The target is immunity protein 51 of a polymorphic toxin system, from Cohnella herbarum.

Target sequence: MNKEGTSDKVITSTQKYAPSPDAESLLPFKWVVHANSVSLILSVGSYKNEVFAERADEGFEGNGYEWGSLAAIFIEEIMPELAAQIQFEPKASMFCAYSTDGEALERFALGFKAACEDDALIRDLFSRAELD

Starting binder: QLLEEYIEYVMIFIAYLIPQGIDPFLEEKEFKDFFREYYGDEFSEEELEELYKIYRKNFIDADEEARRQ

Backbone model:
Amino acid sequence: MNKEGTSDKVITSTQKYAPSPDAESLLPFKWVVHANSVSLILSVGSYKNEVFAERADEGFEGNGYEWGSLAAIFIEEIMPELAAQIQFEPKASMFCAYSTDGEALERFALGFKAACEDDALIRDLFSRAELD
Amino acid sequence: QLLEEYIEYVMIFIAYLIPQGIDPFLEEKEFKDFFREYYGDEFSEEELEELYKIYRKNFIDADEEARRQ
Repeated sequence: MNKEGTSDKVITSTQKYAPSPDAESLLPFKWVVHANSVSLILSVGSYKNEVFAERADEGFEGNGYEWGSLAAIFIEEIMPELAAQIQFEPKASMFCAYSTDGEALERFALGFKAACEDDALIRDLFSRAELD
Repeated sequence: QLLEEYIEYVMIFIAYLIPQGIDPFLEEKEFKDFFREYYGDEFSEEELEELYKIYRKNFIDADEEARRQ
């Protein structure tokens, strides 16, 4: 437990079976472990909003569905071998990727976080995103 | 800050429901029962009411509005 109030109450569940990536390196994404699955989640609306804002005139607002579209493009173009193992369930305010294969989700999480931190790469990937 | 902490608790709770196939659009009683089951006795009834309001406003109502595109 126990340094940051919110994380303290939730992180105790991360002691179940799952690969343990460096959780701080994934911030602001959070790594969530459950008995039979792992999830990578993001509260949207702040992190990398400037990327989505560059296409705001097209209607992009940086919501979780748009994050899901960006992540799907990342998998398709950069890590297509993971496509069968990783599922998305976005919400308007939340990005969520999950898997029963912890190793697959860990590789996705590290790769996607690195892509998000690469300004040229993430903007190039996002240029192919479509609104529904 | 307390609001952002509550948003995170709710977000993690929703991430718990999704892989189990539980519909994350819960009525208040179901929300409180599942939330209490997941987090244990960490929250008072007053805090659970506030958490439900955040869940409703930030996740359920917002998502219904987004889907009406």

Every structure and outcome here is a computed prediction, and none has been measured in a lab.

## Trial 1

We apply Y38→A + F59→M to the starting binder, our template until something outranks it. Y38, in the binder's second helix, rests against target H34, while F59, in its third, lies on target S93 and M94.

The pair ranks worse, and we drop it. The binder moves, with A38 now meeting target I11 and M59 meeting target K91. Losing aromatic bulk may loosen the fit, but we cannot tell which edit matters.

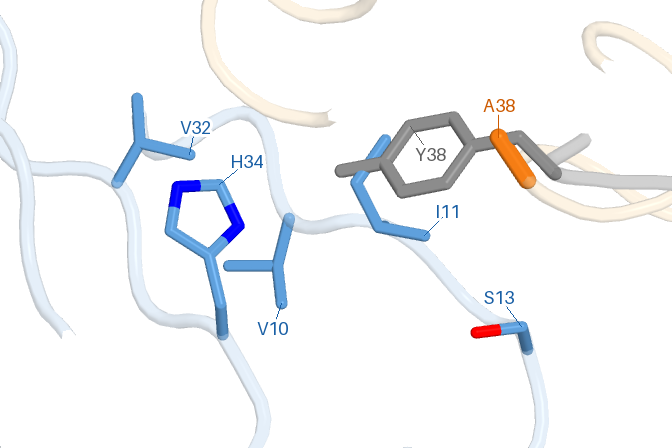
Y38→A near target I11, V32 and H34, with the old side chain in gray, the new one in orange and target residues in blue. Only one of the repeated predictions is pictured each time, with dashes for its possible hydrogen bonds; the description keeps to bonds found in a majority of the models.

## Trial 2

Now take F59→L alone, replacing the ring that covers target S93 and M94.

This ranks lower than the template. L59 finds no lasting contact, and as the binder repositions, its I18 leaves target C96 and its D63 leaves target K91. Leucine is hydrophobic too, but it probably lacks the reach and broad face of phenylalanine.

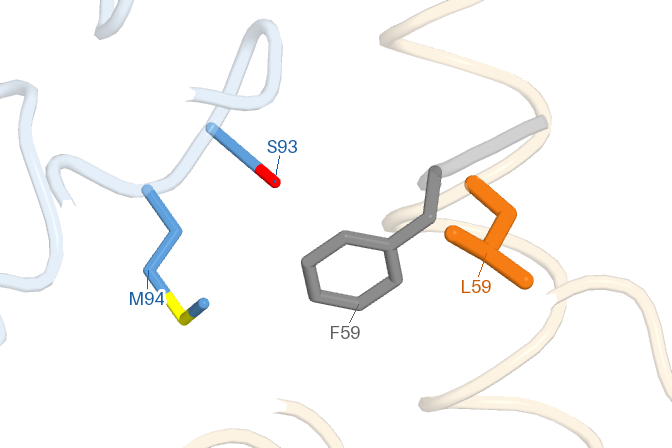
F59→L beside target S93 and M94.

## Trial 3

E50→Q removes a charge from the binder's third helix, at a position with no regular contact with the target.

The ranking is essentially unchanged, so we keep the template. Q50 also stays off the interface, which likely explains the indifference.

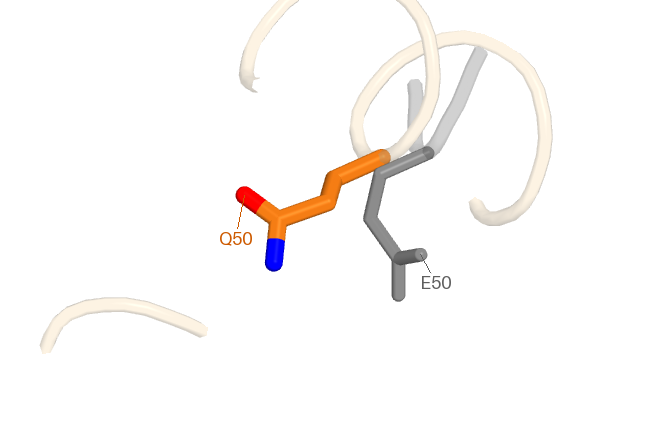
E50→Q, with no target residue near enough to show.

## Trial 4

Next comes A15→G + D63→Y. In the binder's first helix, A15 touches target I41 and makes a backbone hydrogen bond to target H34. In the third, D63 hydrogen-bonds to target Y65 and the backbone of A92, and leans on target K91.

The combination is computed to be strongly unfavorable. No reliable placement of the binder emerges, so we have no new contacts to read. Glycine can weaken a helix, and tyrosine may be too bulky for the aspartate's polar niche; either could be responsible.

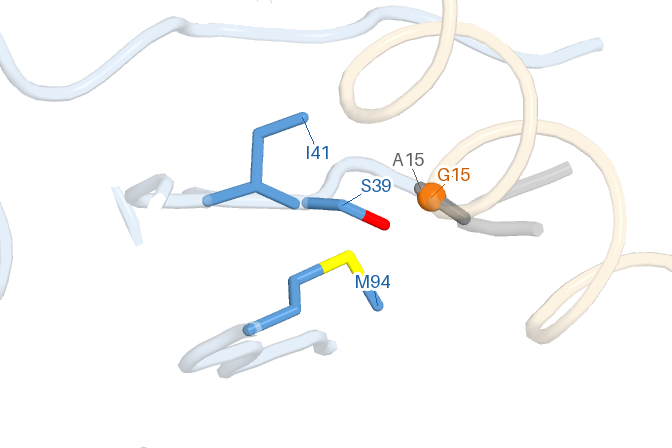
A15→G near target S39, I41 and M94.

## Trial 5

E8→N + I12→V changes the first helix, where binder E8 forms a salt bridge with target K30 and binder I12 sits against target V32.

The result ranks about level with the template and is not adopted. N8 only grazes K30, while V12 keeps V32 and adds target Y17. The salt bridge seems dispensable, unless the valine makes up for its loss.

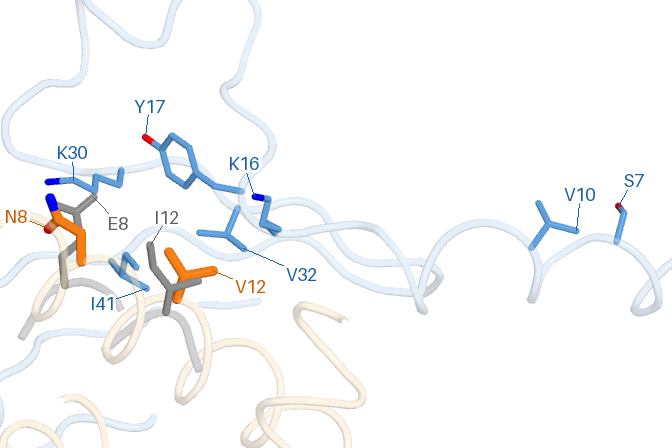
I12→V and E8→N near target Y17, K30, V32 and I41.

## Trial 6

With I18→E, we put a charge into the first helix where isoleucine nestles against target E89, C96 and Y98.

The design ranks worse. E18 gains a salt bridge to target K91, but it lies close to the negative E89 and no longer covers C96 or Y98. The new ion pair probably cannot pay for that repulsion and the lost nonpolar packing.

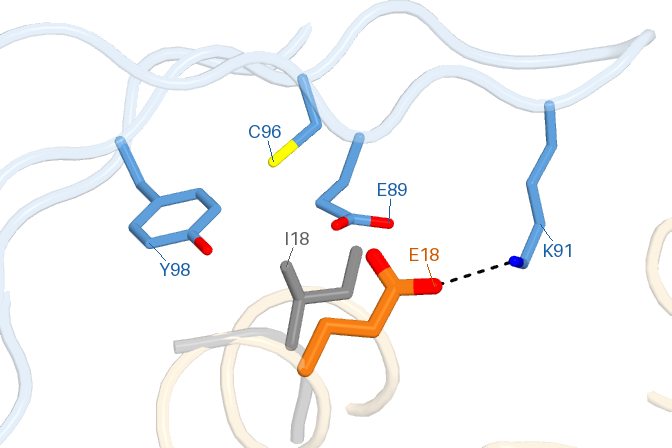
E at position 18 in place of I, among target E89, K91, C96 and Y98.

## Trial 7

N58→D alters a residue in the binder's third helix whose backbone hydrogen-bonds to target S93.

The edit is computed to be neutral, and the template stands. D58 makes the same bond, as we might expect when the main chain supplies it.

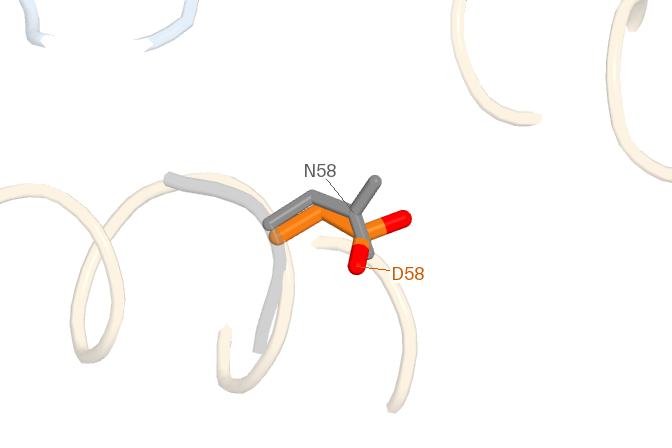
N58→D, with no target residue close enough to be drawn.

## Trial 8

I12→Q + I18→M replaces two isoleucines in the first helix, one on target V32 and the other on target E89, C96 and Y98.

Together they rank lower. Q12 still reaches V32, but M18 holds only E89, and nearby binder A15, Y16 and P19 each lose a contact. The branched isoleucines may seat this helix better than flexible side chains do, though the trial cannot separate the edits.

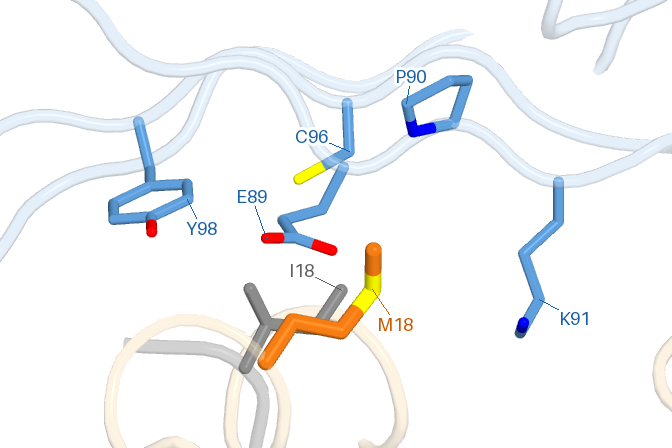
I18→M near target E89, K91, C96 and Y98.

## Trial 9

A15→L enlarges the small binder residue that touches target I41 and bonds through its backbone to target H34.

This ranks far worse, and the prediction cannot place the binder with any certainty. The helix probably lies too close to the target's strands here to admit leucine. Given the earlier pair containing glycine, we have no sign that going smaller helps either.

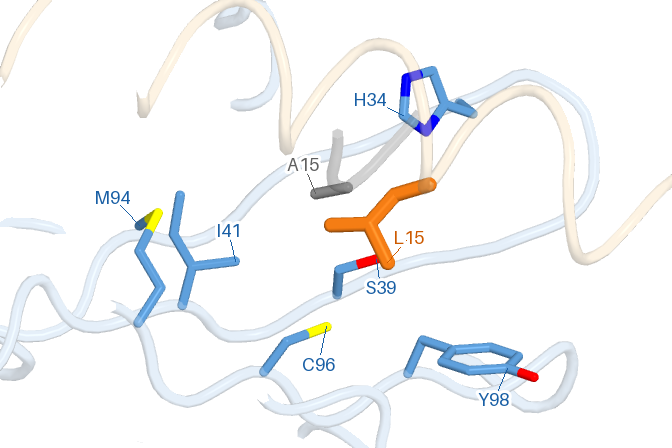
A15→L surrounded by target H34, S39, I41, M94, C96 and Y98.

## Trial 10

Consider P19→V + E65→R. Binder P19, in the first helix, contacts target S37 and Y98. Binder E65, in the third, has no consistent partner on the target.

The pair ranks far higher and becomes the template. V19 lies against target H34 and Y98, while R65 stays off the interface. Binder Y16 and Y38 give up their packing against H34, and A15 against target I41. Valine may fill this spot better while restoring the backbone NH that proline lacks. Arginine could also contribute through overall charge or helix stability, so neither gets sole credit.

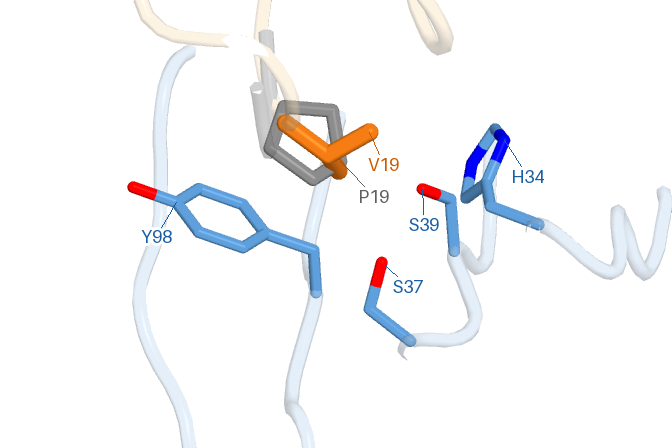
P19→V near target H34, S37, S39 and Y98.

## Trial 11

E42→Q neutralizes a binder loop residue that touched target K9 at the start but has no persistent contact in the current template.

The ranking hardly moves, and we leave the edit behind. The binder sits somewhat differently, yet Q42 is also unengaged, suggesting that this charge matters little.

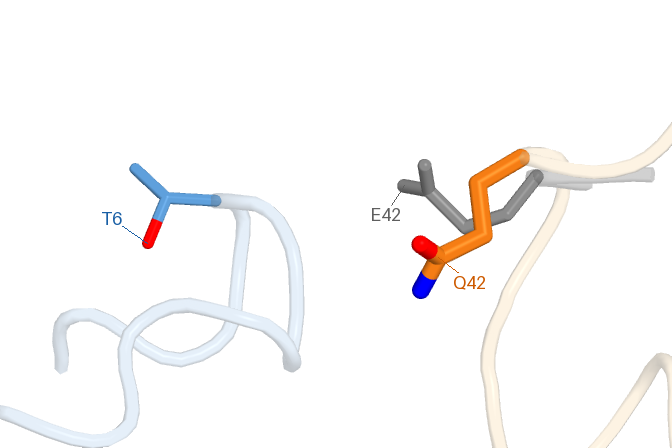
E42→Q near target T6.

## Trial 12

In I14→V + A62→P, the binder's first helix is edited where it rests on target M94, and its third where it brushes target A92 and S93.

This is computed to be unfavorable. V14 retains M94, but P62 makes no stable contact, and in the altered pose binder D63 loses its hydrogen bonds to target Y65 and A92. Proline plausibly distorts the helix next to D63, although the smaller valine may share the blame.

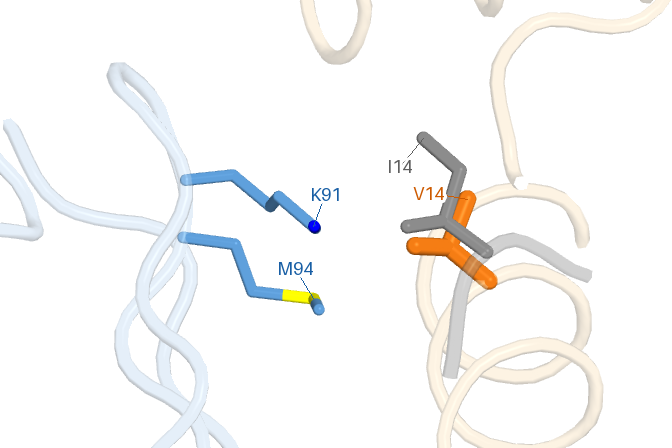
I14→V beside target K91 and M94.

## Trial 13

Y16→L + Y39→D removes two binder tyrosines. Y16, in the first helix, only skims target H34, and Y39, in the second, has no regular target contact.

The design ranks much lower. The binder shifts, L16 meets H34, binder Y38 gains target I11, and D39 remains off the interface. These contacts do not explain the drop. Perhaps one or both tyrosines support the binder's own fold.

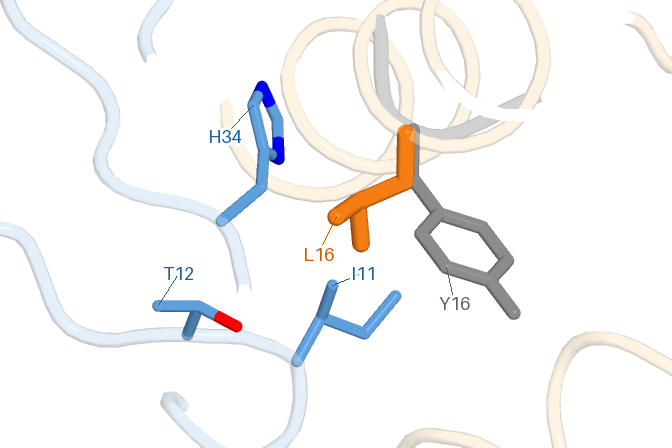
Y16→L near target I11, T12 and H34.

## Trial 14

A66→V adds bulk near the end of the binder's third helix, where alanine makes only glancing contact with target Y65 and A92.

It ranks better, and we carry it forward as the template. With an adjustment of the pose, V66 settles against both residues. Its extra methyl groups likely fill space that alanine left open beside the tyrosine ring.

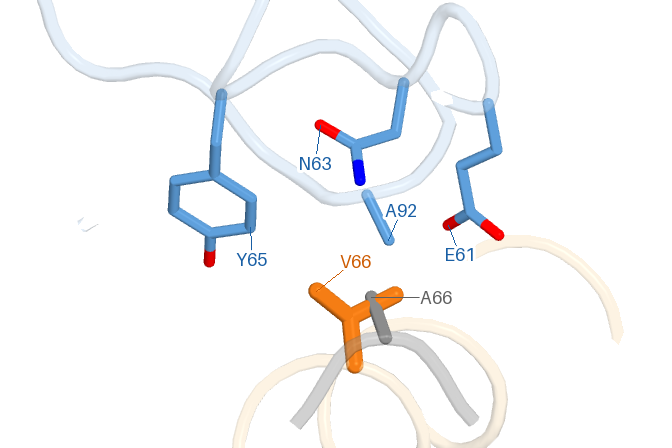
A66→V near target E61, N63, Y65 and A92.

## Trial 15

V19→Q puts a polar side chain where the binder's valine lies against target H34 and Y98.

The edit ranks worse, so valine stays. Q19 hydrogen-bonds to target H34, S37 and S39 but loses Y98. Those polar groups could already bond to water, so the new bonds may be worth less than nonpolar contact with the ring. Glutamine also has a backbone NH, which suggests that valine offers more than simply not being proline.

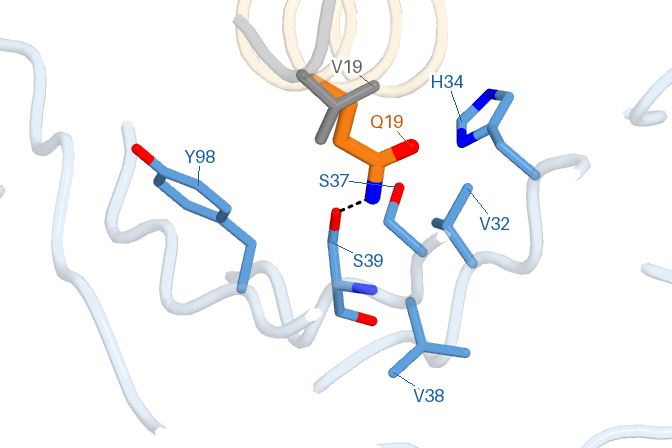
V19→Q among target H34, S37, S39 and Y98.

## Trial 16

We now try I18→M by itself, at the binder position that spans target E89, C96 and Y98.

The change is computed to be highly unfavorable. The binder moves, and M18 touches target E89, K91 and C96 but misses Y98. Every replacement we have seen here loses Y98, so isoleucine's compact, branched shape probably matters beyond mere hydrophobicity.

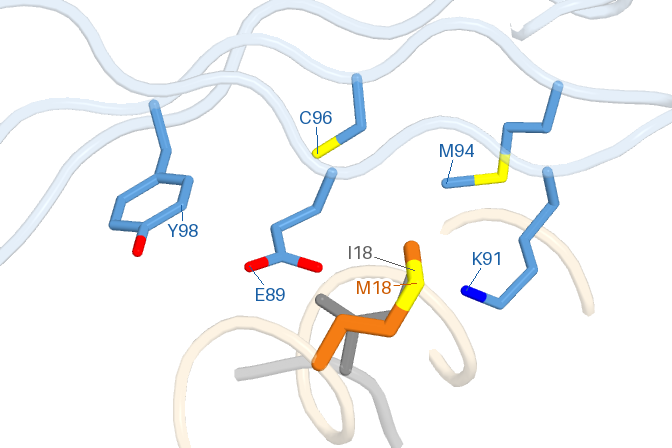
I18→M near target E89, K91, M94, C96 and Y98.

## Trial 17

M11→T shortens a residue in the binder's first helix that stretches across target I41, L42, S43 and M94.

It ranks about the same, and the template keeps methionine. T11 holds I41 and M94, loses L42 and hydrogen-bonds to S43. As the binder resettles, its F59 trades target S93 and M94 for K91. The new bond may offset the reduced packing.

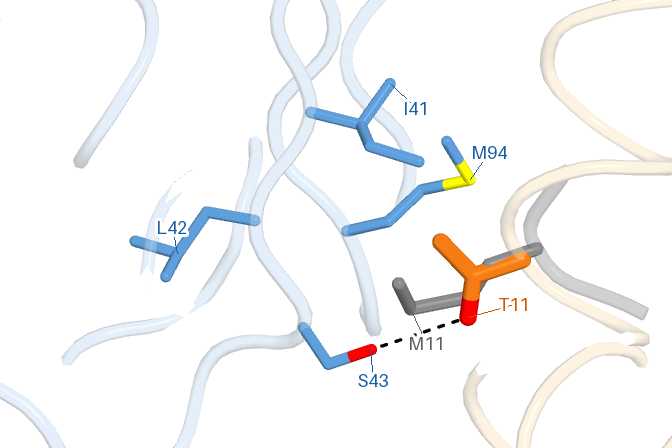
M11→T beside target I41, L42, S43 and M94.

## Trial 18

D63→E lengthens the acidic binder residue that hydrogen-bonds to target Y65 and the A92 backbone, and also lies against target K91.

This ranks higher and gives us a new template. E63 keeps both bonds but lets go of K91. In the new pose, binder F59 moves from target S93 and M94 onto K91, and binder A15 regains target I41. The extra methylene may let the helices settle more comfortably without breaking the polar anchor.

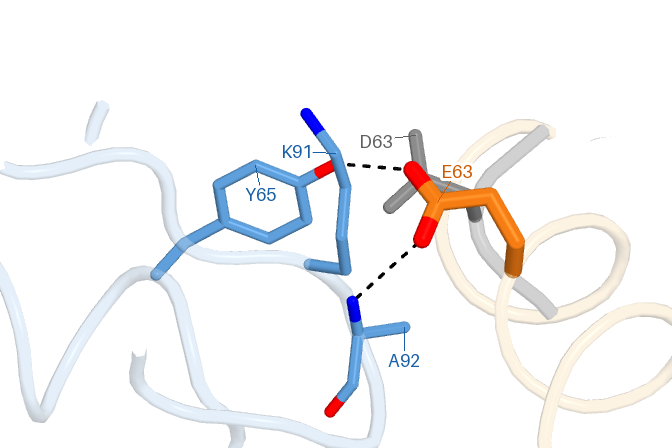
D63→E near target Y65, K91 and A92.

## Trial 19

P24→I changes the loop after the binder's first helix, where proline makes only faint contact with target K91.

The design ranks far lower, and we keep proline. I24 does not engage the target, and the binder is displaced. Its I14 gains target K91, but its F25 loses that lysine, its A15 loses target I41, and its N58 loses the bond to target S93. Proline's rigidity probably shapes the loop and positions its neighbors.

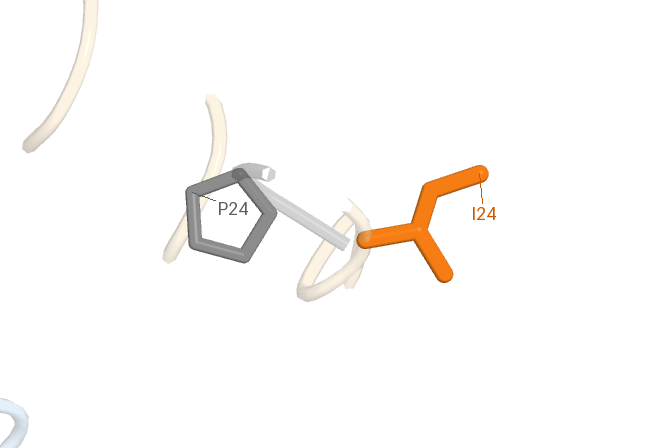
P24→I, with the old binder overlaid on the new pose and no target residue near enough to show.

## What the predictions favor

The best design carries P19→V + D63→E + E65→R + A66→V. It ranks far above the start, and its interface is predicted with confidence.

Final binder: QLLEEYIEYVMIFIAYLIVQGIDPFLEEKEFKDFFREYYGDEFSEEELEELYKIYRKNFIDAEERVRRQ

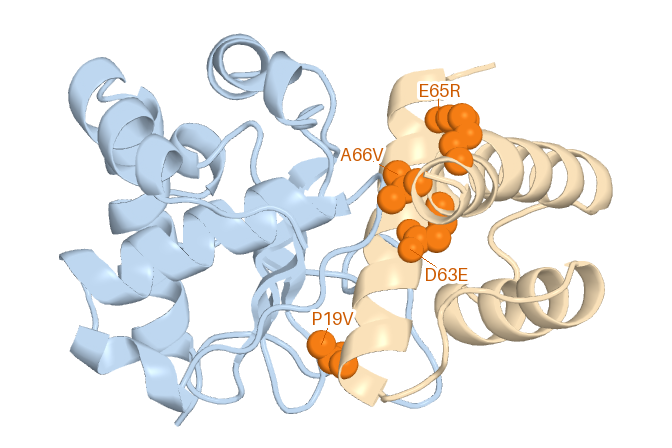
The whole final complex, with the target pale blue, the binder pale orange and side chains that differ from the start as orange spheres.

The predictions favor a mostly nonpolar first helix laid across the target's strands. Binder M11, I12 and I14 cover target V32, I41 and M94, with threonine tolerated at 11 and valine at 12, the latter tested only in a pair. The more demanding positions follow: alanine at 15 against target I41, isoleucine at 18 against target E89, C96 and Y98, and valine at 19 between target H34 and Y98.

On the third helix, they favor phenylalanine at 59, which joins binder F25 against target K91. Glutamate suits 63, bonding to target Y65 and the A92 backbone, and valine suits 66, resting on those same residues. Backbone bonding from binder N58 to target S93, and a hydrogen bond from binder Q69 to target E61, round out this side. Charge seems to matter little at binder positions 42, 50 and 58, and the role of R65 is unresolved.

For predicted binding, avoid bulk at 15, methionine or an acid at 18, and trading contact with target Y98 for polar bonds. Be wary of proline at 62, and keep binder P24 and the Y16 and Y39 pair, which may hold the shape that presents this interface to the target.